# Fitting a minibinder to a BadM/Rrf2 family regulator

How do you cover an oily patch of protein while satisfying the polar groups around it? This site, on a BadM/Rrf2 family transcriptional regulator from Bosea, mixes nonpolar side chains with charges and amides. The former favor burial, while the latter need partners to replace any water they lose.

Target sequence: MRLTQFSEYALRLLIFAAAHPDRLVTVEEAATAYDISRTHLMKVANLLVRQDFLRGVRGRSGGLALARPAGEISLGALIRATEPAFAVMECFGEAQGRSLMSLERWRAIQSEAMAAYLAELDRHSLCDLAADPERFGIGQPAA

The starting binder has 64 residues in three helices: SDDDEDERELEDLERQIIDVARRLGGDERVIRRIREIFERAEDFGEDIIRSLRRVLRFLRLFAQ

Co-folded model of the target and the binder:
């Protein structure tokens, strides 16, 4: 199962914010830390704010922080928000009472596999990923 | 602009996926969940649109 670049950037931005719990972070500094497009990461940040994974603070000293503690941010909820294709497939896996002699069995198997993947992610939180920020390349920058 | 084109394509995908859901016997609960997913999709880029097109193509195999 391959995540989109959007989902990977969302995870990285959330891990970055979780690694700095005592201050706000900016899209600019996260983009620099990960060497990725500020414009692309801004789109990711906007979604994460709209979906209540991050909160924005306006002003000169503004920035981004986690909207909730890292242990309360479900990876399953995050991936559903950043991978709508997975969420749509999950919807079709739930709604079946059906013909025995169709491709419904194959479709059900694929939808159930997606649901199992998301259910395993539901057992984990951002805290599980953010426990060792140095493994994700967000250790102390020079300066 | 590219953002306007993406929004129009997402609206088209939503309509088509909902149409497939109805043909497959999906009830209003399924339709409502699909709409909620697409309400959030405005913020996505081209990779998500491509993924949703693949989902639509796959689902159409069952709604012929």
């Amino acid at each position: 199962m391959r995540l989109t670049q959007f989902s990977e950037y969302a995870l990285r931005l959330l891990i970055f914010a979780a690694a700095h719990p005592d201050r706000l972070v900016t899209v600019e500094e996260a983009a620099t830390a990960y060497d990725i497009s500020r414009t692309h990461l801004m789109k990711v940040a906007n979604l994460l704010v709209r979906q209540d994974f991050l909160r924005g603070v306006r002003g000169r000293s503004g920035g981004l922080a986690l909207a909730r503690p890292a242990g309360e941010i479900s990876l399953g909820a995050l991936i559903r928000a950043t991978e709508p294709a997975f969420a749509v497939m999950e919807c079709f896996g739930e709604a079946q009472g059906r013909s025995l002699m169709s491709l419904e069995r194959w479709r059900a198997i694929q939808s159930e596999a997606m649901a199992a993947y998301l259910a395993e992610l539901d057992r984990h939180s951002l805290c599980d990923l953010a426990a060792d920020p140095e493994r994700f390349g967000i250790g102390q920058p020079a300066a | 602009s590219d953002d306007d084109e993406d929004e129009r394509e997402l609206e088209d995908l939503e309509r088509q996926i909902i149409d497939v859901a109805r043909r497959l016997g999906g009830d209003e609960r399924v339709i409502r969940r699909i709409r909620e997913i697409f309400e959030r999709a405005e913020d996505f880029g081209e990779d998500i649109i491509r993924s949703l097109r693949r989902v639509l193509r796959f689902l159409r195999l069952f709604a012929q």

Every structure and effect described here comes from a computed assessment of the interface, not from measurement. Each variant is made from the best design so far, the incumbent, and compared with it. Residues belong to the binder unless identified as the target's.

## F44Q + L61A

What happens when loop residue F44 becomes glutamine and L61 in helix 3 becomes alanine?

Prediction: The variant is a better predicted binder and becomes the incumbent. Q44 keeps the phenylalanine's contacts with target F6, L47 and P84, gives up target T82, and hydrogen-bonds to the backbone of target A81. L61 only grazed target L103, so little contact is lost there. An amide plausibly suits this mix of nonpolar surface and available backbone, though neither mutation is tested alone.

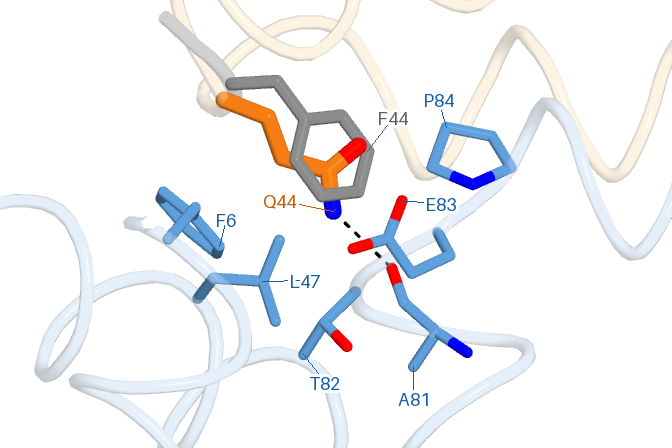
F44Q, with the old side chain gray, the new one orange, and target residues including F6, L47, A81 and P84 blue. In every panel, a dashed line is a polar contact in that particular model; the text follows the consensus of the predictions, so the two can differ.

## F58S

Does it matter if serine replaces the aromatic F58 in helix 3?

Prediction: Computed binding is about the same, and the incumbent stays. F58 lies against target M89, R107 and Q110, whereas serine merely brushes the arginine. A new salt bridge between E42 and target R50 may offset the lost packing.

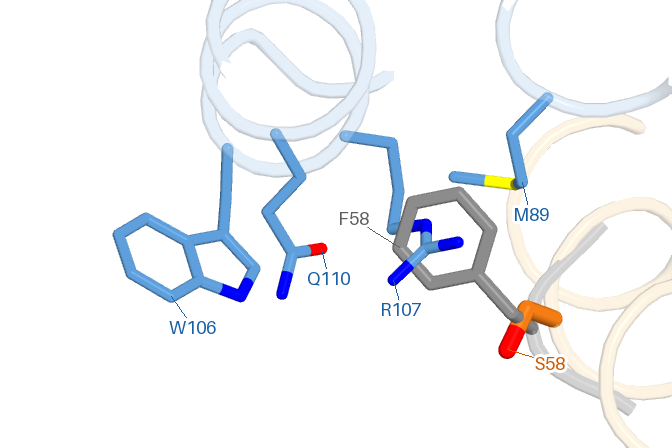
F58S beside target M89, W106, R107 and Q110.

## D43S + L52I

What if loop residue D43 becomes serine while L52 in helix 3 becomes isoleucine?

Prediction: Predicted affinity hardly moves, so neither mutation is kept. Serine gives up the salt bridge to target R50, and I52 retains target A85 but loses target P84. The salt bridge appears dispensable, perhaps because water competes well for both charges.

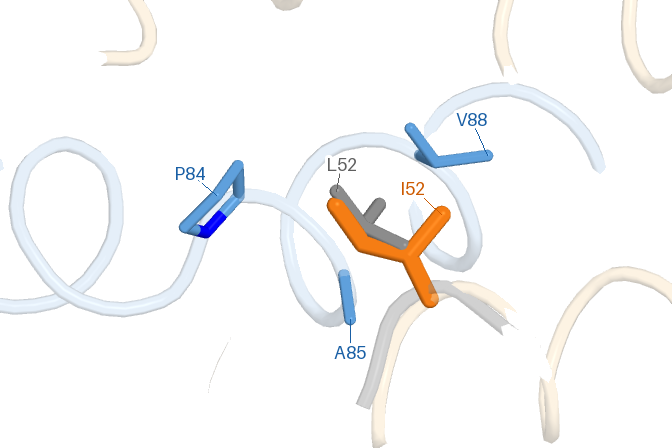
L52I near target P84, A85 and V88.

## A21I

How does the interface respond when A21 in helix 1 grows into isoleucine?

Prediction: The variant finishes level in the prediction and is set aside. Both side chains rest on target F92. F58 gains contact with that ring while I34 loses it, suggesting that the extra bulk mostly redistributes the packing.

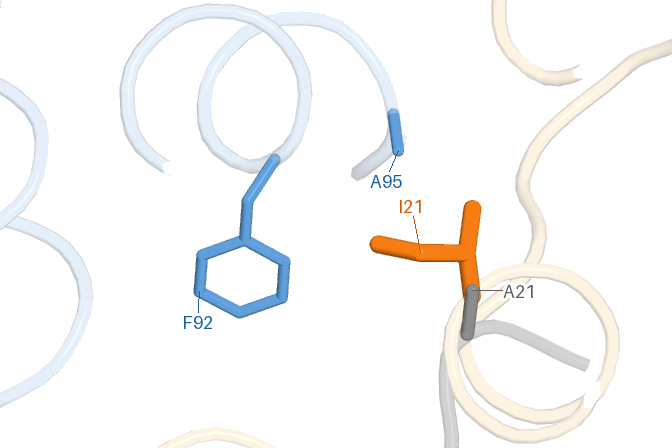
A21I alongside target F92 and A95.

## I48L

Does swapping I48 in helix 3 for its isomer, leucine, make a difference?

Prediction: The swap is expected neither to help nor to hurt, and I48 stays. Either residue meets target P84, so this contact seems indifferent to where the side chain branches.

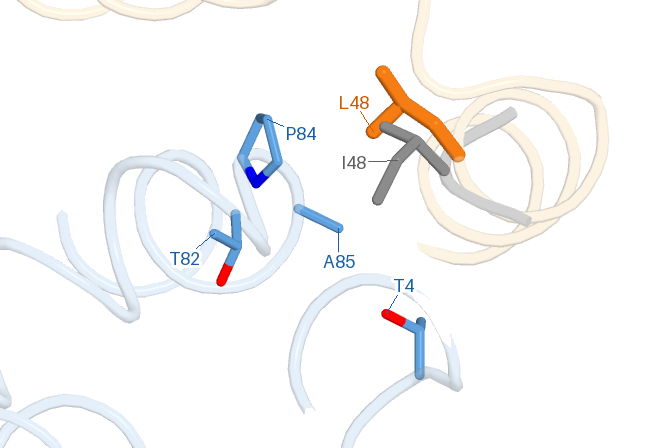
I48L with target T4, T82, P84 and A85.

## L52I

What does L52I in helix 3 do by itself?

Prediction: Computed binding is essentially unchanged, leaving the incumbent in place. As before, isoleucine touches target A85 and lets go of target P84. The matching outcomes with and without D43S suggest that neither mutation was masking a substantial effect of the other.

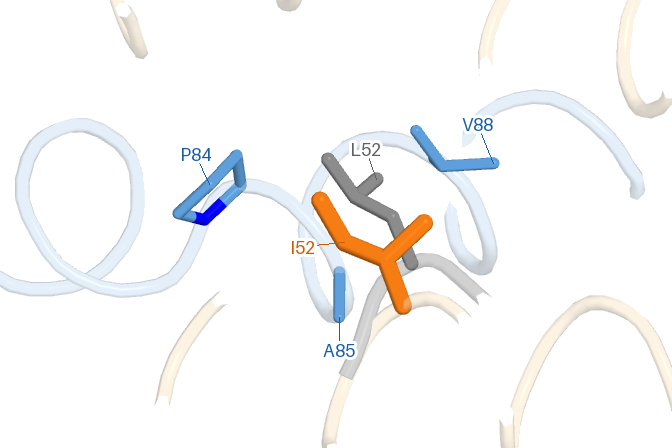
L52I, made alone, beside target P84, A85 and V88.

## V30M

What follows when V30 in helix 2 becomes the longer, more flexible methionine?

Prediction: Predicted affinity is much higher, and V30M joins the incumbent. Valine contacts target L100, while methionine also reaches target F92 and A95. Nearby, V20 settles against target F92, and the backbones of L24 and target M101 form a hydrogen bond.

Hydrogen bonds from R29 to target Q96 and from the E39 backbone to target R50 disappear. The likely lesson is that a flexible nonpolar chain fills space that valine cannot reach, and that this burial outweighs those polar contacts.

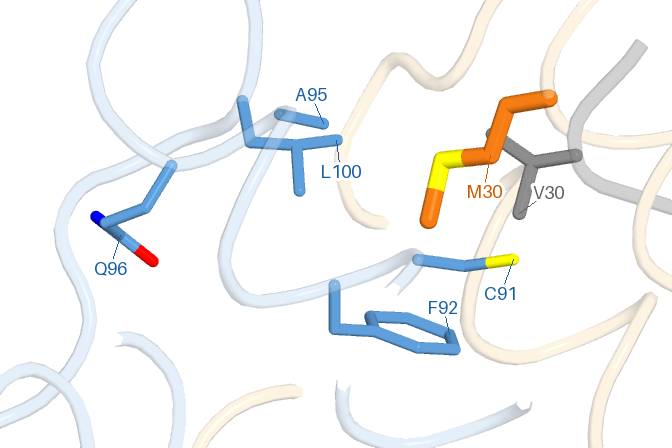
V30M among target C91, F92, A95, Q96 and L100.

## A21I + S51A

With M30 in place, how does A21I in helix 1 fare alongside S51A in helix 3?

Prediction: The pair comes out far behind in the prediction and is dropped. I21 only skims target F92, where alanine sat snugly, and I17 and V20 lose that ring too. Position 51 grazes target A85 either way. Crowding around target F92 is a reasonable inference, but A21I was neutral before M30 arrived, so the cost may depend on the new methionine or involve S51A.

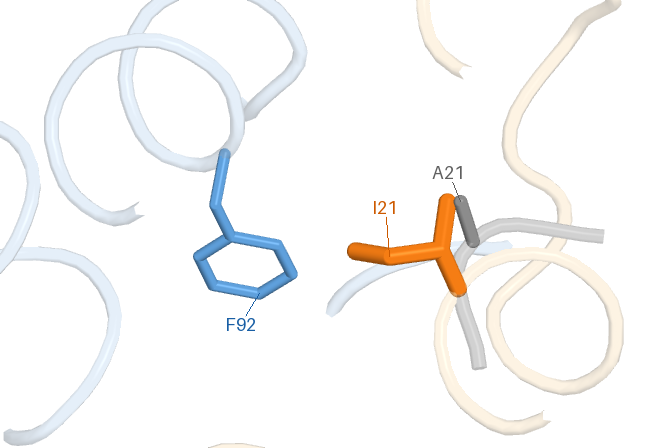
A21I next to target F92.

## S51N + F58Y

What comes of putting asparagine at 51 and tyrosine at 58, both in helix 3?

Prediction: Computed binding goes down sharply, and the incumbent stands. N51 makes only glancing contacts. Y58 hydrogen-bonds to target Q110 and the backbone of target R107, but leaves target M89. Elsewhere, the hydrogen bonds from Q44 to target A81 and from L24 to target M101 vanish. The new bonds may come at the expense of the wider fit, though either mutation could be responsible.

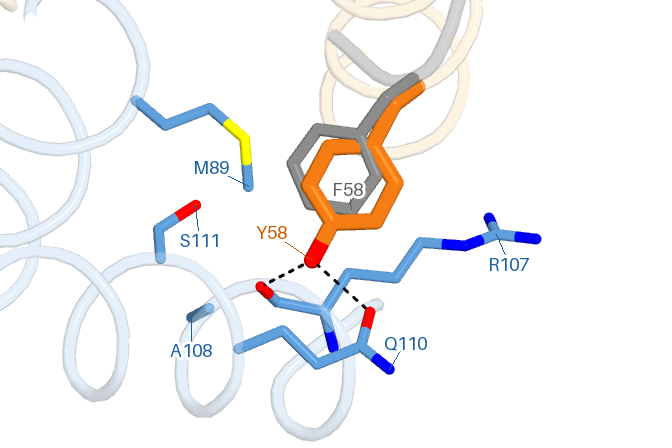
F58Y with target residues including M89, R107 and Q110.

## G25V + G26D

What if the glycines between helices 1 and 2 become valine and aspartate?

Prediction: This is a much poorer predicted binder, so both glycines remain. Each lightly touched target L100. V25 now meets target A95, while D26 finds no lasting partner, and I17 and V20 come away from target F92. Glycine allows backbone angles that other residues resist, so the loop may need it to position helix 1.

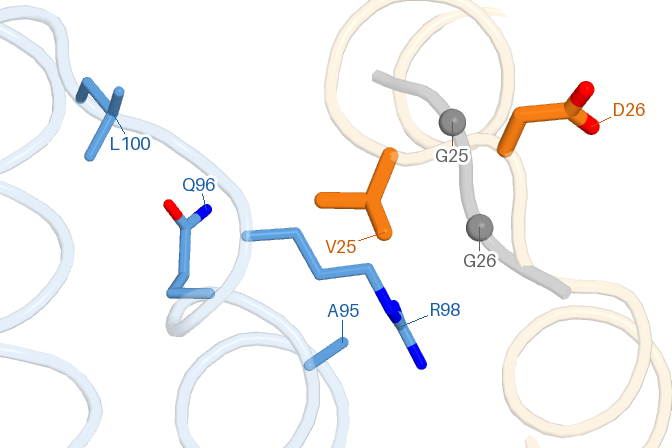
G25V + G26D near target A95, Q96, R98 and L100.

## D47E + F62A

How does helix 3 fare with D47 lengthened to glutamate and F62 trimmed to alanine?

Prediction: The variant comes out ahead in the prediction, and both mutations are carried forward. D47 had no stable contact, but E47 lies against target T4 and hydrogen-bonds to the backbone of target Q5. A62 keeps the contact with target L103 and adds target R107. Longer reach at 47 and a closer approach at 62 are both plausible contributions, and this pairing cannot separate them.

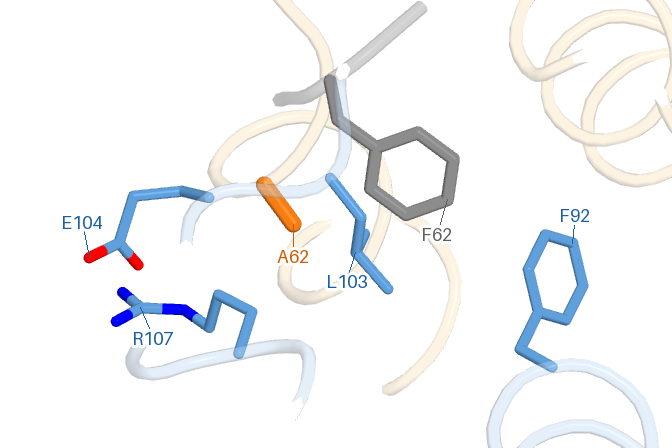
F62A beside target F92, L103, E104 and R107.

## D43M + F58Y

What happens when F58Y in helix 3 is paired with methionine at loop position 43?

Prediction: Predicted affinity is lower, and the pair is discarded. Neither residue at 43 holds a target contact. Y58 preserves the packing against target M89, R107 and Q110 and adds a backbone hydrogen bond with that arginine. These contacts do not explain the decline.

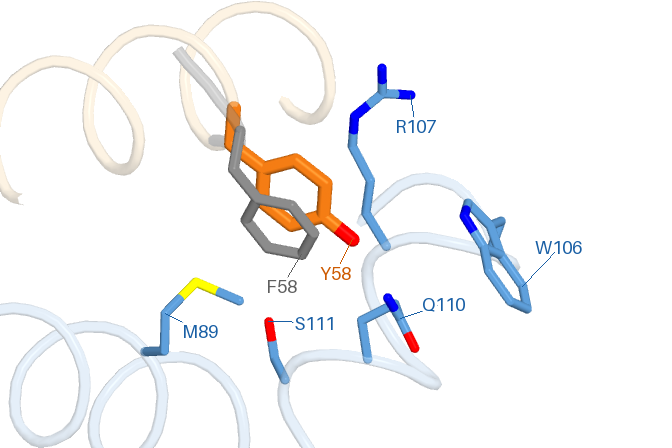
F58Y among target M89, W106, R107, Q110 and S111.

## E47K + A63F

What is the effect of reversing the charge at 47 and adding a ring at 63, both in helix 3?

Prediction: Together they are expected to hurt considerably, and neither is kept. K47 loses glutamate's packing with target T4 and its hydrogen bond to target Q5, although F63 gains target L103. Lysine's side chain cannot accept a hydrogen bond from a backbone NH, which may explain part of the loss. Hydrogen bonds from R40 to target Q51 and from the E42 backbone to target R50 also go.

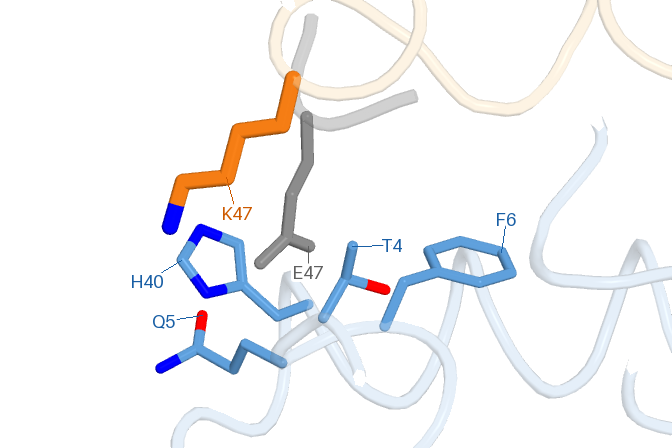
E47K near target T4, Q5, F6 and H40.

## A21I + G26L

How does isoleucine at 21 in helix 1 combine with leucine at loop position 26?

Prediction: Computed binding falls steeply, so the incumbent is retained. The binder shifts on the target: position 21 moves from target F92 to target P84, and position 26 leaves target L100 to graze target Q51 and A87. I17 also loses target F92. Added bulk, a less flexible loop, or both may disfavor the earlier placement.

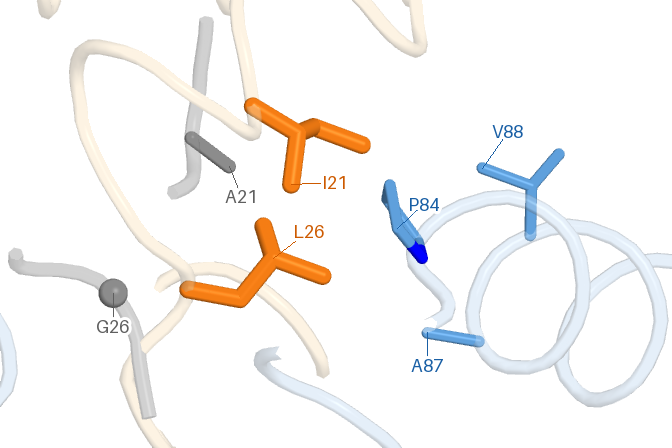
A21I + G26L with target P84, A87 and V88, the old binder laid onto the new pose.

## V55A

What changes when V55 in helix 3 shrinks to alanine?

Prediction: Predicted affinity stays roughly level, and valine is kept. V55 contacts target A85, V88 and M89, while alanine scarcely reaches the first of these. A residue can evidently touch a broad patch without being essential, although the contacts do not show why.

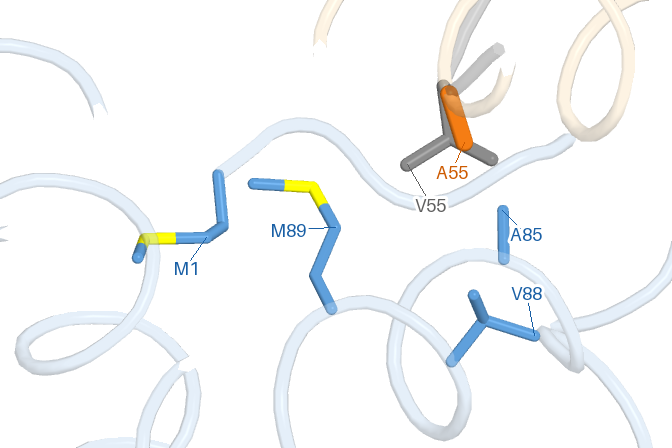
V55A beside target M1, A85, V88 and M89.

## I37L + Q64D

What if I37 in helix 2 becomes leucine and the terminal Q64 becomes aspartate?

Prediction: The result is a poorer predicted binder and is not adopted. L37 holds target A87 and V88 but loses target P84, and R40 loses its backbone hydrogen bond to target Q51. Position 64 has no settled contact in either form. Isoleucine's shape may fit better here, though an effect of the added charge cannot be excluded.

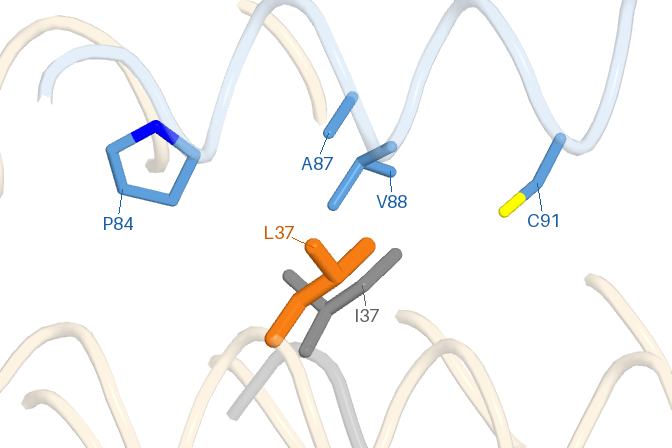
I37L with target P84, A87, V88 and C91.

## D4E + I48T

What results from glutamate at position 4 in helix 1 together with threonine at 48 in helix 3?

Prediction: Computed binding goes up, making this variant the incumbent. Position 4 has no consistent target partner before or after, and T48 rests on target P84 just as isoleucine did. The contacts leave the gain unexplained, and neither mutation can be credited alone.

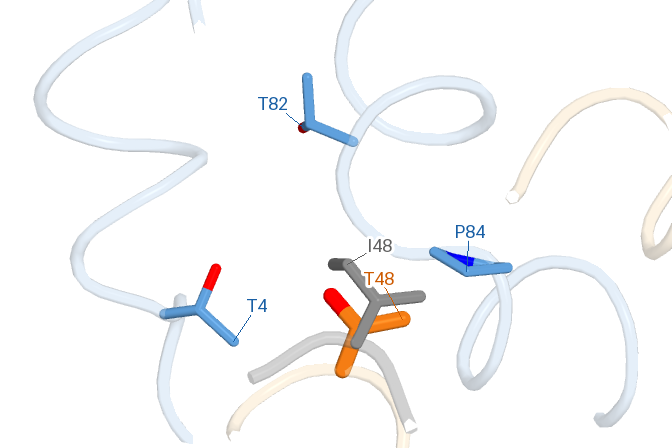
I48T near target T4, T82 and P84.

## D4E + V30M + F44Q + D47E + I48T + L61A + F62A

These mutations make up the best design overall, a far better predicted binder than the start, with a confidently modelled interface.

Final sequence: SDDEEDERELEDLERQIIDVARRLGGDERMIRRIREIFERAEDQGEETIRSLRRVLRFLRAAAQ

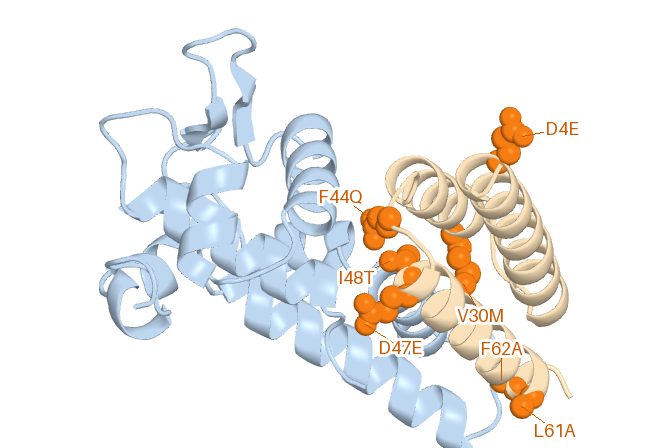
The whole final complex, with the target pale blue, the binder pale orange and the side chains that differ from the start as orange spheres.

## What this target wants from a binder

The predictions favor nonpolar cover around target F92, supplied by I17, A21, L24, M30 and L59. The long, flexible methionine at 30 has the clearest support, since it brings a large gain by itself. I37, A41, T48, L52 and V55 extend the packing across target P84 to M89, with some latitude at 48, 52 and 55.

At the margins, the favored designs carry polar side chains that reach the target's backbone: glutamine at 44 and glutamate at 47, each introduced with a second mutation. Charges are matched too, with D27 facing target R98 and R33 facing target E90 and E94. Alanine suffices at 61 and 62.

The predictions favor keeping position 21 small once M30 is present, along with glycines at 25 and 26 and isoleucine at 37. They argue against lysine at 47, tyrosine at 58 and replacing S51. Each of these cautions rests on paired mutations, so none is established for a single residue.